# Designing an antibody against Arabidopsis At5g54830

The target is cytochrome b561, DM13 and DOMON domain-containing protein At5g54830 from Arabidopsis thaliana, possibly a single domain of it.

Target sequence: SSLIGHESEFKMLQHQLRGVFTVVDDCSFRVSRFDMLSGSEVHWWGAMSSDFDNMTNDGFVISDQKLNQTFKNSSFIVRLLGNVTWDKLGVVSVWDLPTASDFGHVLLS

Starting antibody Fv, with heavy (HC) and light (LC) chains each numbered sequentially: VH: QVQLQQSGPRLVRPSQTLSLTCAISGDSVSSNSAAWSWIRQSPSRGLEWLGRTYYRSKWYNDYAVSVKSRITVNPDTSRNQFTLQLNSVTPEDTALYYCARGRYYWGMDVWGQGTLVTVSS VL: QSALTQPASVSGSPGQSITISCTGTSSDVGGYNYVSWYQQHPDKAPKVLLYYVSNRPSGVSSRFSGSKSGNTASLTISGLQAEDQADYHCSSYTSSSTLVFGGGTKLTVL

The two are predicted to dock like this:
Amino acid sequence: SSLIGHESEFKMLQHQLRGVFTVVDDCSFRVSRFDMLSGSEVHWWGAMSSDFDNMTNDGFVISDQKLNQTFKNSSFIVRLLGNVTWDKLGVVSVWDLPTASDFGHVLLS
Amino acid sequence: QVQLQQSGPRLVRPSQTLSLTCAISGDSVSSNSAAWSWIRQSPSRGLEWLGRTYYRSKWYNDYAVSVKSRITVNPDTSRNQFTLQLNSVTPEDTALYYCARGRYYWGMDVWGQGTLVTVSS
Amino acid sequence: QSALTQPASVSGSPGQSITISCTGTSSDVGGYNYVSWYQQHPDKAPKVLLYYVSNRPSGVSSRFSGSKSGNTASLTISGLQAEDQADYHCSSYTSSSTLVFGGGTKLTVL
């Protein structure tokens, strides 16, 4: 994908979310210096745009890696689910599903 | 409307496994907007949340620290139900057990009728 | 030894307002808005009154209201009625991805 090597910082919105997002290959990204206070049911979330209705109604889980703990200055690789590809994503969010809340996101275009 | 119907034995002997079932009507155990919890109530400890199971692309569990080593909560999609298994019970596990649906925000908006379980020899 | 502290009992007269407190820590009530309140009459399952601190489900009277400040959440019942005599429980999400309850408060309507 042409997105490989893309790097940006998460836009911080809630729960002290901070970090650097890097596309590593066709099926994974890295997060670095990742901070987050835990939420209720938090997922790696994808959508075509950061518009709230799009994220809420047409967004989807992009990785099965759990985000139900507090993170401080953490670095790790996140693997995309097998049916998820970079061309389906305009945004990657750390999303709390029960409250429809965007803790923070990166734009991929 | 959503209803939760509990079943299971009322008497369990110490060291055995407590097993309860919660049948769901009006919703799906695999709903991506719900989580399915077990909660118990006793005079000495009040309400205690024990654990939950829920589906978001795959199945997840969360368990209370106090019972984490002994508890399993499992979904059964074919029967549209979920179960509680609590191993190695003692009289301290005697309580009124409820199943409940959690919607968004960890609020338990639908509760089963309750099952009083006595752990005694 | 509940994780959240509630008064054991409160009382009020019909028509008055009463407030029940629920105190936790920065790791639960203070850190998140996932606070709920439940009413429980004798021999009945709990019934949710409020979630997300202050939201009322459909069918719950506007006499029930909620708020939070710091580590303490509050349930206020206005226009107290005899039917409000019950046990009241608070709950909160925790940073360990668990739920904890308060010890419960018995409300007596005099």

All structures and outcomes here are computed rather than measured, and real binding may differ.

## HC CDR3 and its neighbors

The starting design has no reliable placement on the target, so its contacts are unknown. Would a mutant with HC Tyr105→Leu, Met108→Phe and Val110→Tyr bind more weakly or more strongly?

Prediction: Probably neither; both fare equally poorly. The mutant also lacks a reliable placement, and the start remains the working design.

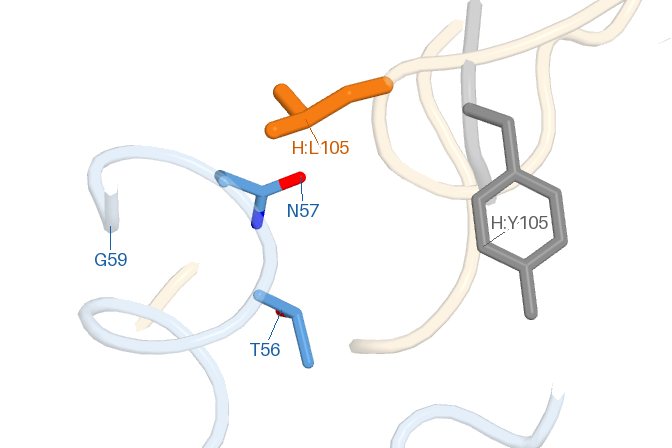
HC Tyr105→Leu near target Thr56, Asn57 and Gly59, with the old binder overlaid on the new pose (old side chain gray, new orange, target blue). Only one of the repeated predictions is pictured each time, with dashes for its possible hydrogen bonds; the description keeps to bonds found in a majority of the models.

Do HC Met108→Phe and Val110→Tyr, combined with LC Tyr52→His in CDR2, make the antibody less effective at binding?

Prediction: No, it is just as poor. No dependable interface emerges, and the changes are dropped.

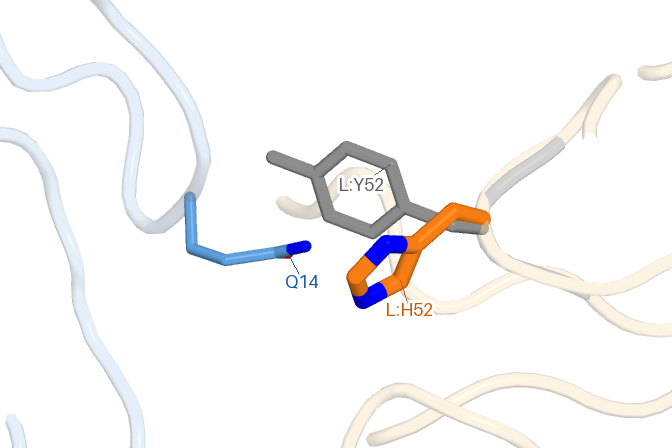
LC Tyr52→His near target Gln14, with the old binder overlaid on the new pose.

Do HC Tyr104→Arg and Gly107→Ala strengthen or weaken the complex?

Prediction: They do neither, and the placement stays uncertain. This mutant nevertheless becomes the working design.

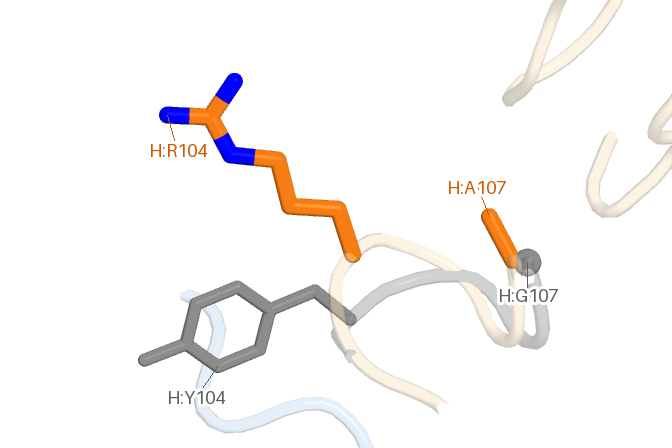
HC Tyr104→Arg and Gly107→Ala, with the old binder overlaid on the new pose.

Should a mutant with HC Arg52→Tyr in CDR2, HC Arg104→Tyr, Met108→Phe and Val110→Tyr in CDR3, and LC Gly31→Ser in CDR1 bind worse than the working design?

Prediction: No, it should bind far better, and it becomes the working design. HC Tyr52 rests against target Pro98, HC Tyr104 meets target Phe52, and LC Ser31 grazes target Gln16 and Leu37. HC Phe108 and Tyr110 make no lasting target contact. Aromatic rings plausibly suit these nonpolar patches, but no single change can take the credit.

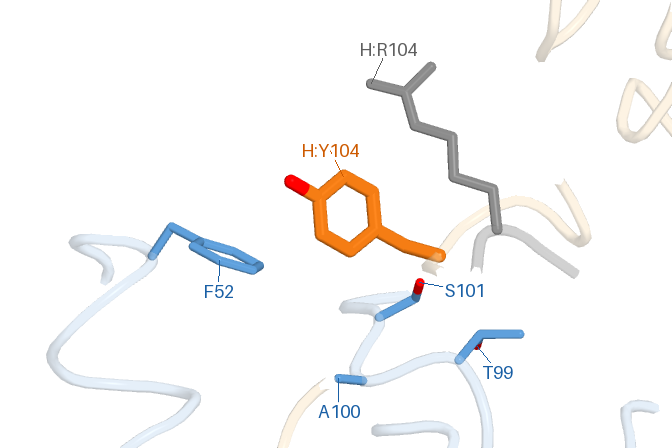
HC Arg104→Tyr beside target Phe52, Thr99, Ala100 and Ser101.

## The two CDR3 loops

HC Tyr104 lies against target Phe52, and LC Ser97 in CDR3 hydrogen-bonds to the backbone of target Gly39. Would HC Tyr104→His with LC Ser97→Asn bind more weakly or more strongly?

Prediction: Far more weakly, most likely, so neither is kept. The antibody loses its defined placement. A smaller, more polar ring may cover target Phe52 poorly, or asparagine may not fit where serine does.

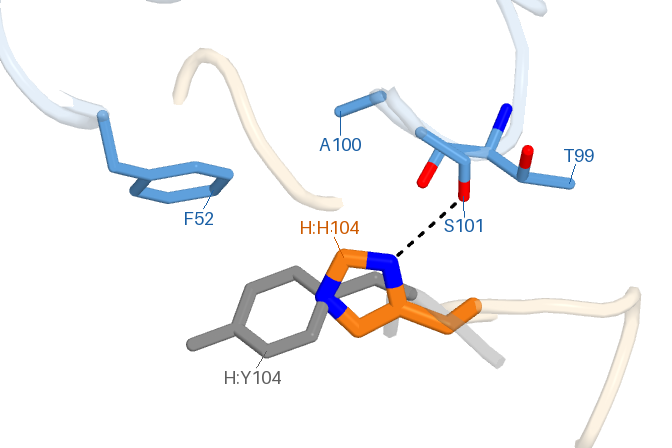
HC Tyr104→His beside target Phe52, Thr99, Ala100 and Ser101.

LC Ser95 makes a backbone hydrogen bond with target Ser38, while LC Arg56 in CDR2 has no lasting contact. Do HC Tyr104→Arg and LC Arg56→Gln, Ser95→Asp and Ser97→Lys make binding less effective?

Prediction: Yes, far less effective, and the working design stands. HC Arg104 still meets target Phe52, joined by HC Ser33, and LC Lys97 and HC Trp106 hydrogen-bond to target Ser40. However, LC Asp95 loses the backbone bond, and HC Tyr52, Tyr54 and Tyr60 release target Pro98, Leu97 and Glu41. Those losses probably outweigh the gains.

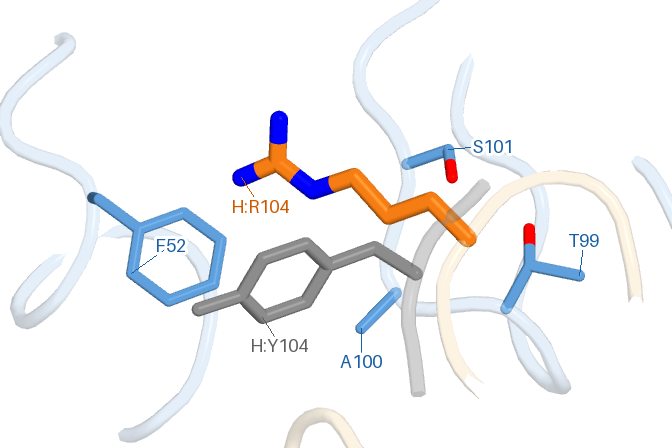
HC Tyr104→Arg beside target Phe52, Thr99, Ala100 and Ser101.

HC Arg103 only brushes target Thr99, and LC Ser95 bonds to target Ser38. Do HC Arg103→Thr and LC Ser95→Asp strengthen or weaken the complex?

Prediction: They weaken it greatly and are discarded. No trustworthy placement remains. Aspartate may be unwelcome beside the target loop carrying acidic Glu41, though it is never tested alone.

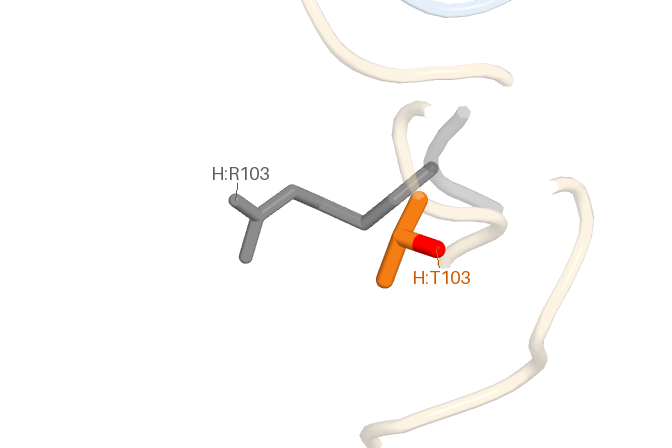
HC Arg103→Thr, with the old binder overlaid on the new pose.

HC Arg103→Thr, HC Tyr104→Arg and LC Ser97→Lys replace residues touching target Thr99, Phe52 and Gly39, respectively. Should this mutant bind worse?

Prediction: Yes, worse than the working design, which stays. The antibody shifts: LC Lys97 forms a salt bridge with target Glu41, HC Arg104 moves onto target Thr99, and HC Asn32 and Ser33 reach target Phe52. The HC CDR2 tyrosines again let go, suggesting that the new contacts cannot replace their packing.

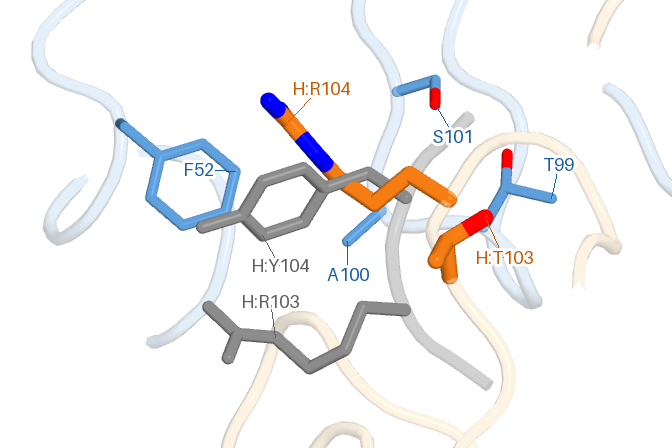
HC Tyr104→Arg and Arg103→Thr with target Phe52, Thr99, Ala100 and Ser101.

HC Arg103 skims target Thr99, and LC Arg56 has no steady partner. Would HC Arg103→Thr with LC Arg56→Gln bind more weakly or more strongly?

Prediction: Far more weakly, most likely, and the mutant is set aside. Its placement becomes uncertain, which those sparse contacts do not explain.

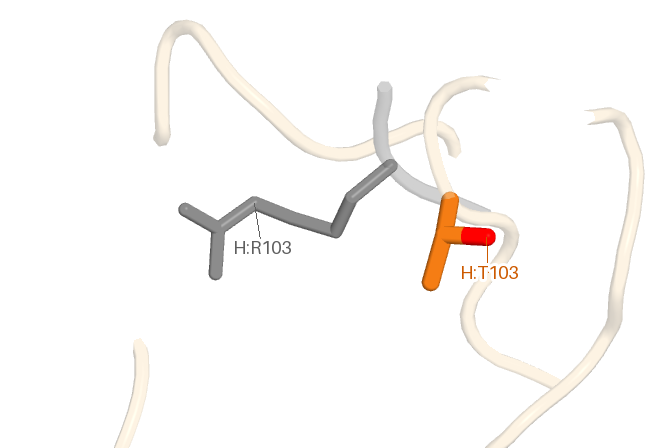
A close-up of HC Arg103→Thr.

## The CDR1 loops and the surrounding interface

In CDR1, HC Ser31 has no lasting contact, HC Ala35 grazes target Pro98, and LC Ser31 grazes target Gln16 and Leu37. HC Tyr104 meets target Phe52. Do HC Ser31→Arg, Ala35→Ser and Tyr104→Arg with LC Ser31→Asp make binding less effective?

Prediction: No, more effective, and this becomes the working design. The changed positions keep similar contacts. HC Trp106 gains packing against target Ser40 and Pro98, while HC Asn32 and LC Tyr93 lose hydrogen bonds to target Asn57 and Ser40, respectively. The cause is unclear, but HC Arg104 is evidently tolerated here.

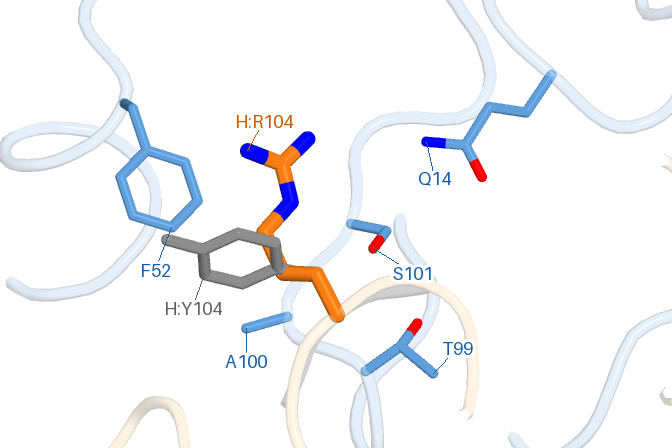
HC Tyr104→Arg with target Gln14, Phe52, Thr99, Ala100 and Ser101.

HC Ser35→Val, Ser37→Asn and Arg103→Thr, with LC Asp31→Ser and Arg56→Gln, replace residues that at most brush target Pro98, Thr99, Gln16 or Leu37. Do they strengthen or weaken the complex?

Prediction: They strengthen it, and all carry forward. HC Val35 settles against target Pro98 as HC Tyr52 leaves it. HC Arg104 adds contacts with target Thr99 and Ser101, and LC Tyr93 regains its bond to target Ser40. Valine's fit against proline may help. HC Thr103 and LC Gln56, damaging as a pair earlier, seem to depend on context.

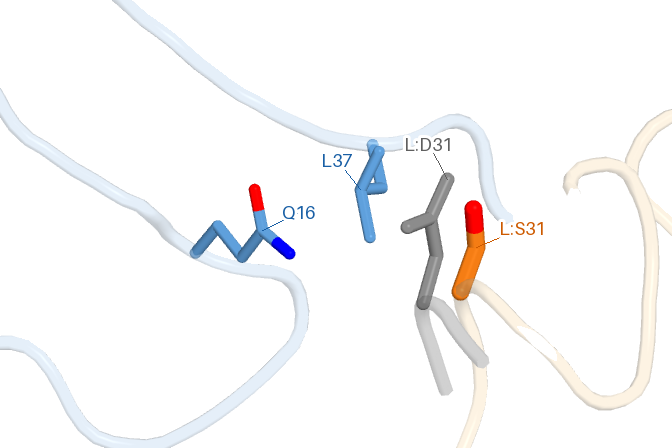
LC Asp31→Ser beside target Gln16 and Leu37.

HC Tyr60 in CDR2 lies against target Glu41 and Leu97, while LC Tyr93 in CDR3 covers target Gly39 and hydrogen-bonds to target Ser40. Should HC Tyr60→Arg with LC Tyr93→Ser bind worse?

Prediction: Yes, far worse, so both tyrosines stay. The placement is no longer reliable. Arginine could in principle pair with target Glu41, but losing the rings and their contacts probably costs more.

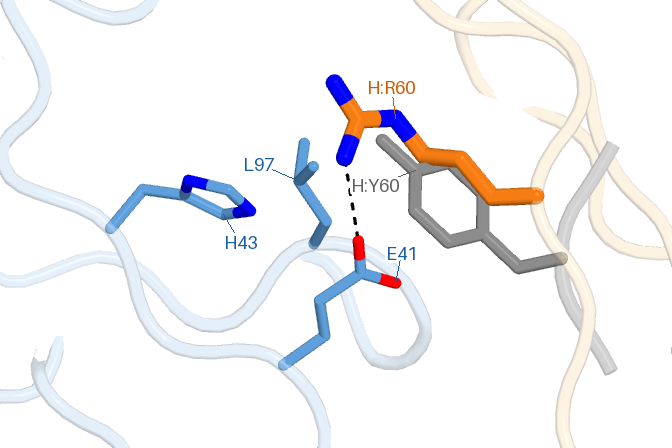
HC Tyr60→Arg beside target Glu41, His43 and Leu97.

HC Ser33 has no lasting contact, and LC Ser31 only skims target Gln16 and Leu37. Would HC Ser33→Thr with LC Ser31→Asp bind more weakly or more strongly?

Prediction: More strongly, most likely, and both are kept. HC Thr33 nestles against target Phe52 and Ala100, LC Asp31 meets target Leu37, and HC Arg104 gains a hydrogen bond to the backbone of target Thr99. The slightly larger side chains may fill gaps that serine leaves.

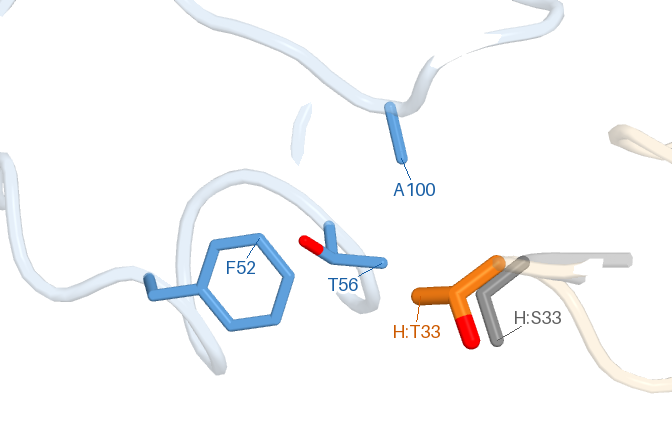
HC Ser33→Thr beside target Phe52, Thr56 and Ala100.

HC Thr33→Ser and LC Asp31→Ser reverse those changes at target Phe52, Ala100 and Leu37, while HC Tyr105→His replaces a ring grazing target Gln14. Do they make binding less effective?

Prediction: Yes, less effective, and none is kept. HC Ser33 and His105 hold no steady contact, LC Ser31 only brushes target Leu37, and HC Arg104 and LC Tyr32 lose packing against target Thr99 and Leu37, respectively. This fits the gap-filling idea, although histidine may contribute.

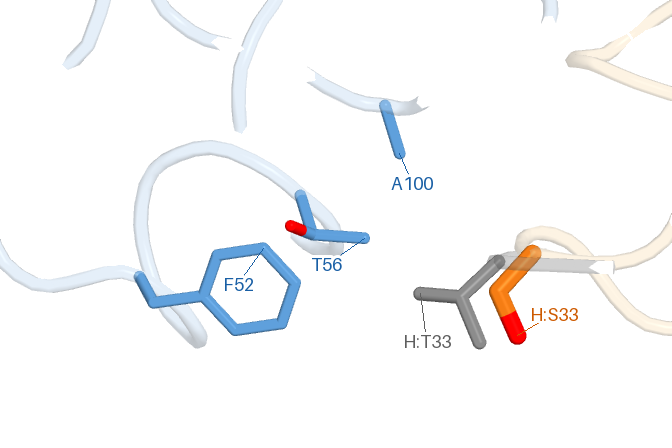
HC Thr33→Ser beside target Phe52, Thr56 and Ala100.

HC Asn32 hydrogen-bonds to target Asn57, and HC Tyr54 in CDR2 covers target Leu97 and Pro98. Do HC Asn32→Ile and Tyr54→Met strengthen or weaken the complex?

Prediction: They weaken it greatly and are dropped. No dependable placement survives, perhaps because isoleucine's side chain cannot hydrogen-bond and flexible methionine poorly replaces a flat ring.

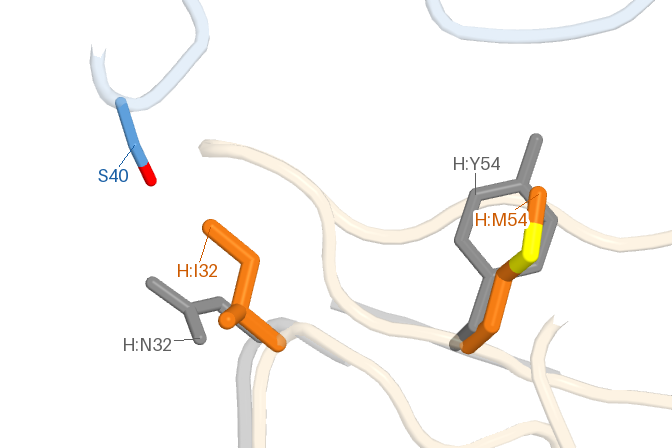
HC Asn32→Ile and Tyr54→Met with target Ser40, the old binder overlaid on the new pose.

## The whole interface

The best design is the one completed by HC Ser33→Thr and LC Ser31→Asp. It is predicted to bind far better than the start, with a confidently modelled interface.

Final sequence: VH: QVQLQQSGPRLVRPSQTLSLTCAISGDSVSRNTAVWNWIRQSPSRGLEWLGYTYYRSKWYNDYAVSVKSRITVNPDTSRNQFTLQLNSVTPEDTALYYCARGTRYWAFDYWGQGTLVTVSS VL: QSALTQPASVSGSPGQSITISCTGTSSDVGDYNYVSWYQQHPDKAPKVLLYYVSNQPSGVSSRFSGSKSGNTASLTISGLQAEDQADYHCSSYTSSSTLVFGGGTKLTVL

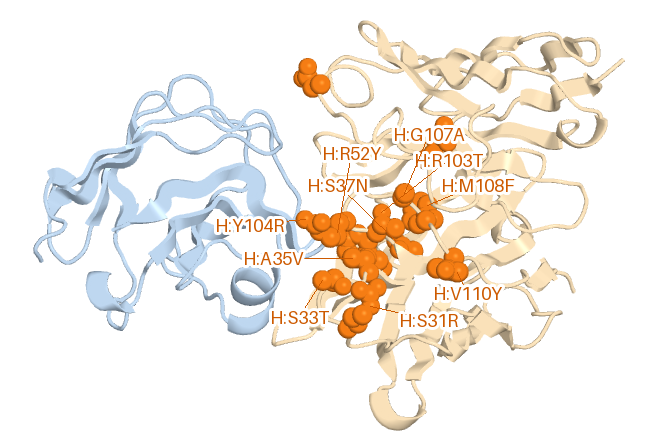
The final complex, with the target pale blue, the binder pale orange and side chains that differ from the start as orange spheres.

What does this target want from a binder? The predictions favor nonpolar and aromatic cover for target Leu97 and Pro98, supplied by HC Val35, Tyr54, Tyr60 and Trp106, with HC Arg56 bonding to the target backbone. At target Phe52 they favor compact HC Thr33 and a large side chain at HC 104, where arginine also bonds to the backbone of target Thr99 and Ala100. Polar HC Asn32 suits target Asn57.

On the LC side, they favor Tyr32, Tyr34 and Tyr93 for hydrogen bonds to target Gln14, His15, Ser38 and Ser40. LC Asp31 sits against target Leu37, and small LC Ser95 and Ser97 fit beside target Ser38 and Gly39.

The predictions disfavor replacing the well-packed HC CDR2 and LC CDR3 tyrosines, enlarging those LC serines, or trading HC CDR2 packing for a salt bridge. Every mutant combines changes, so these preferences remain inferences.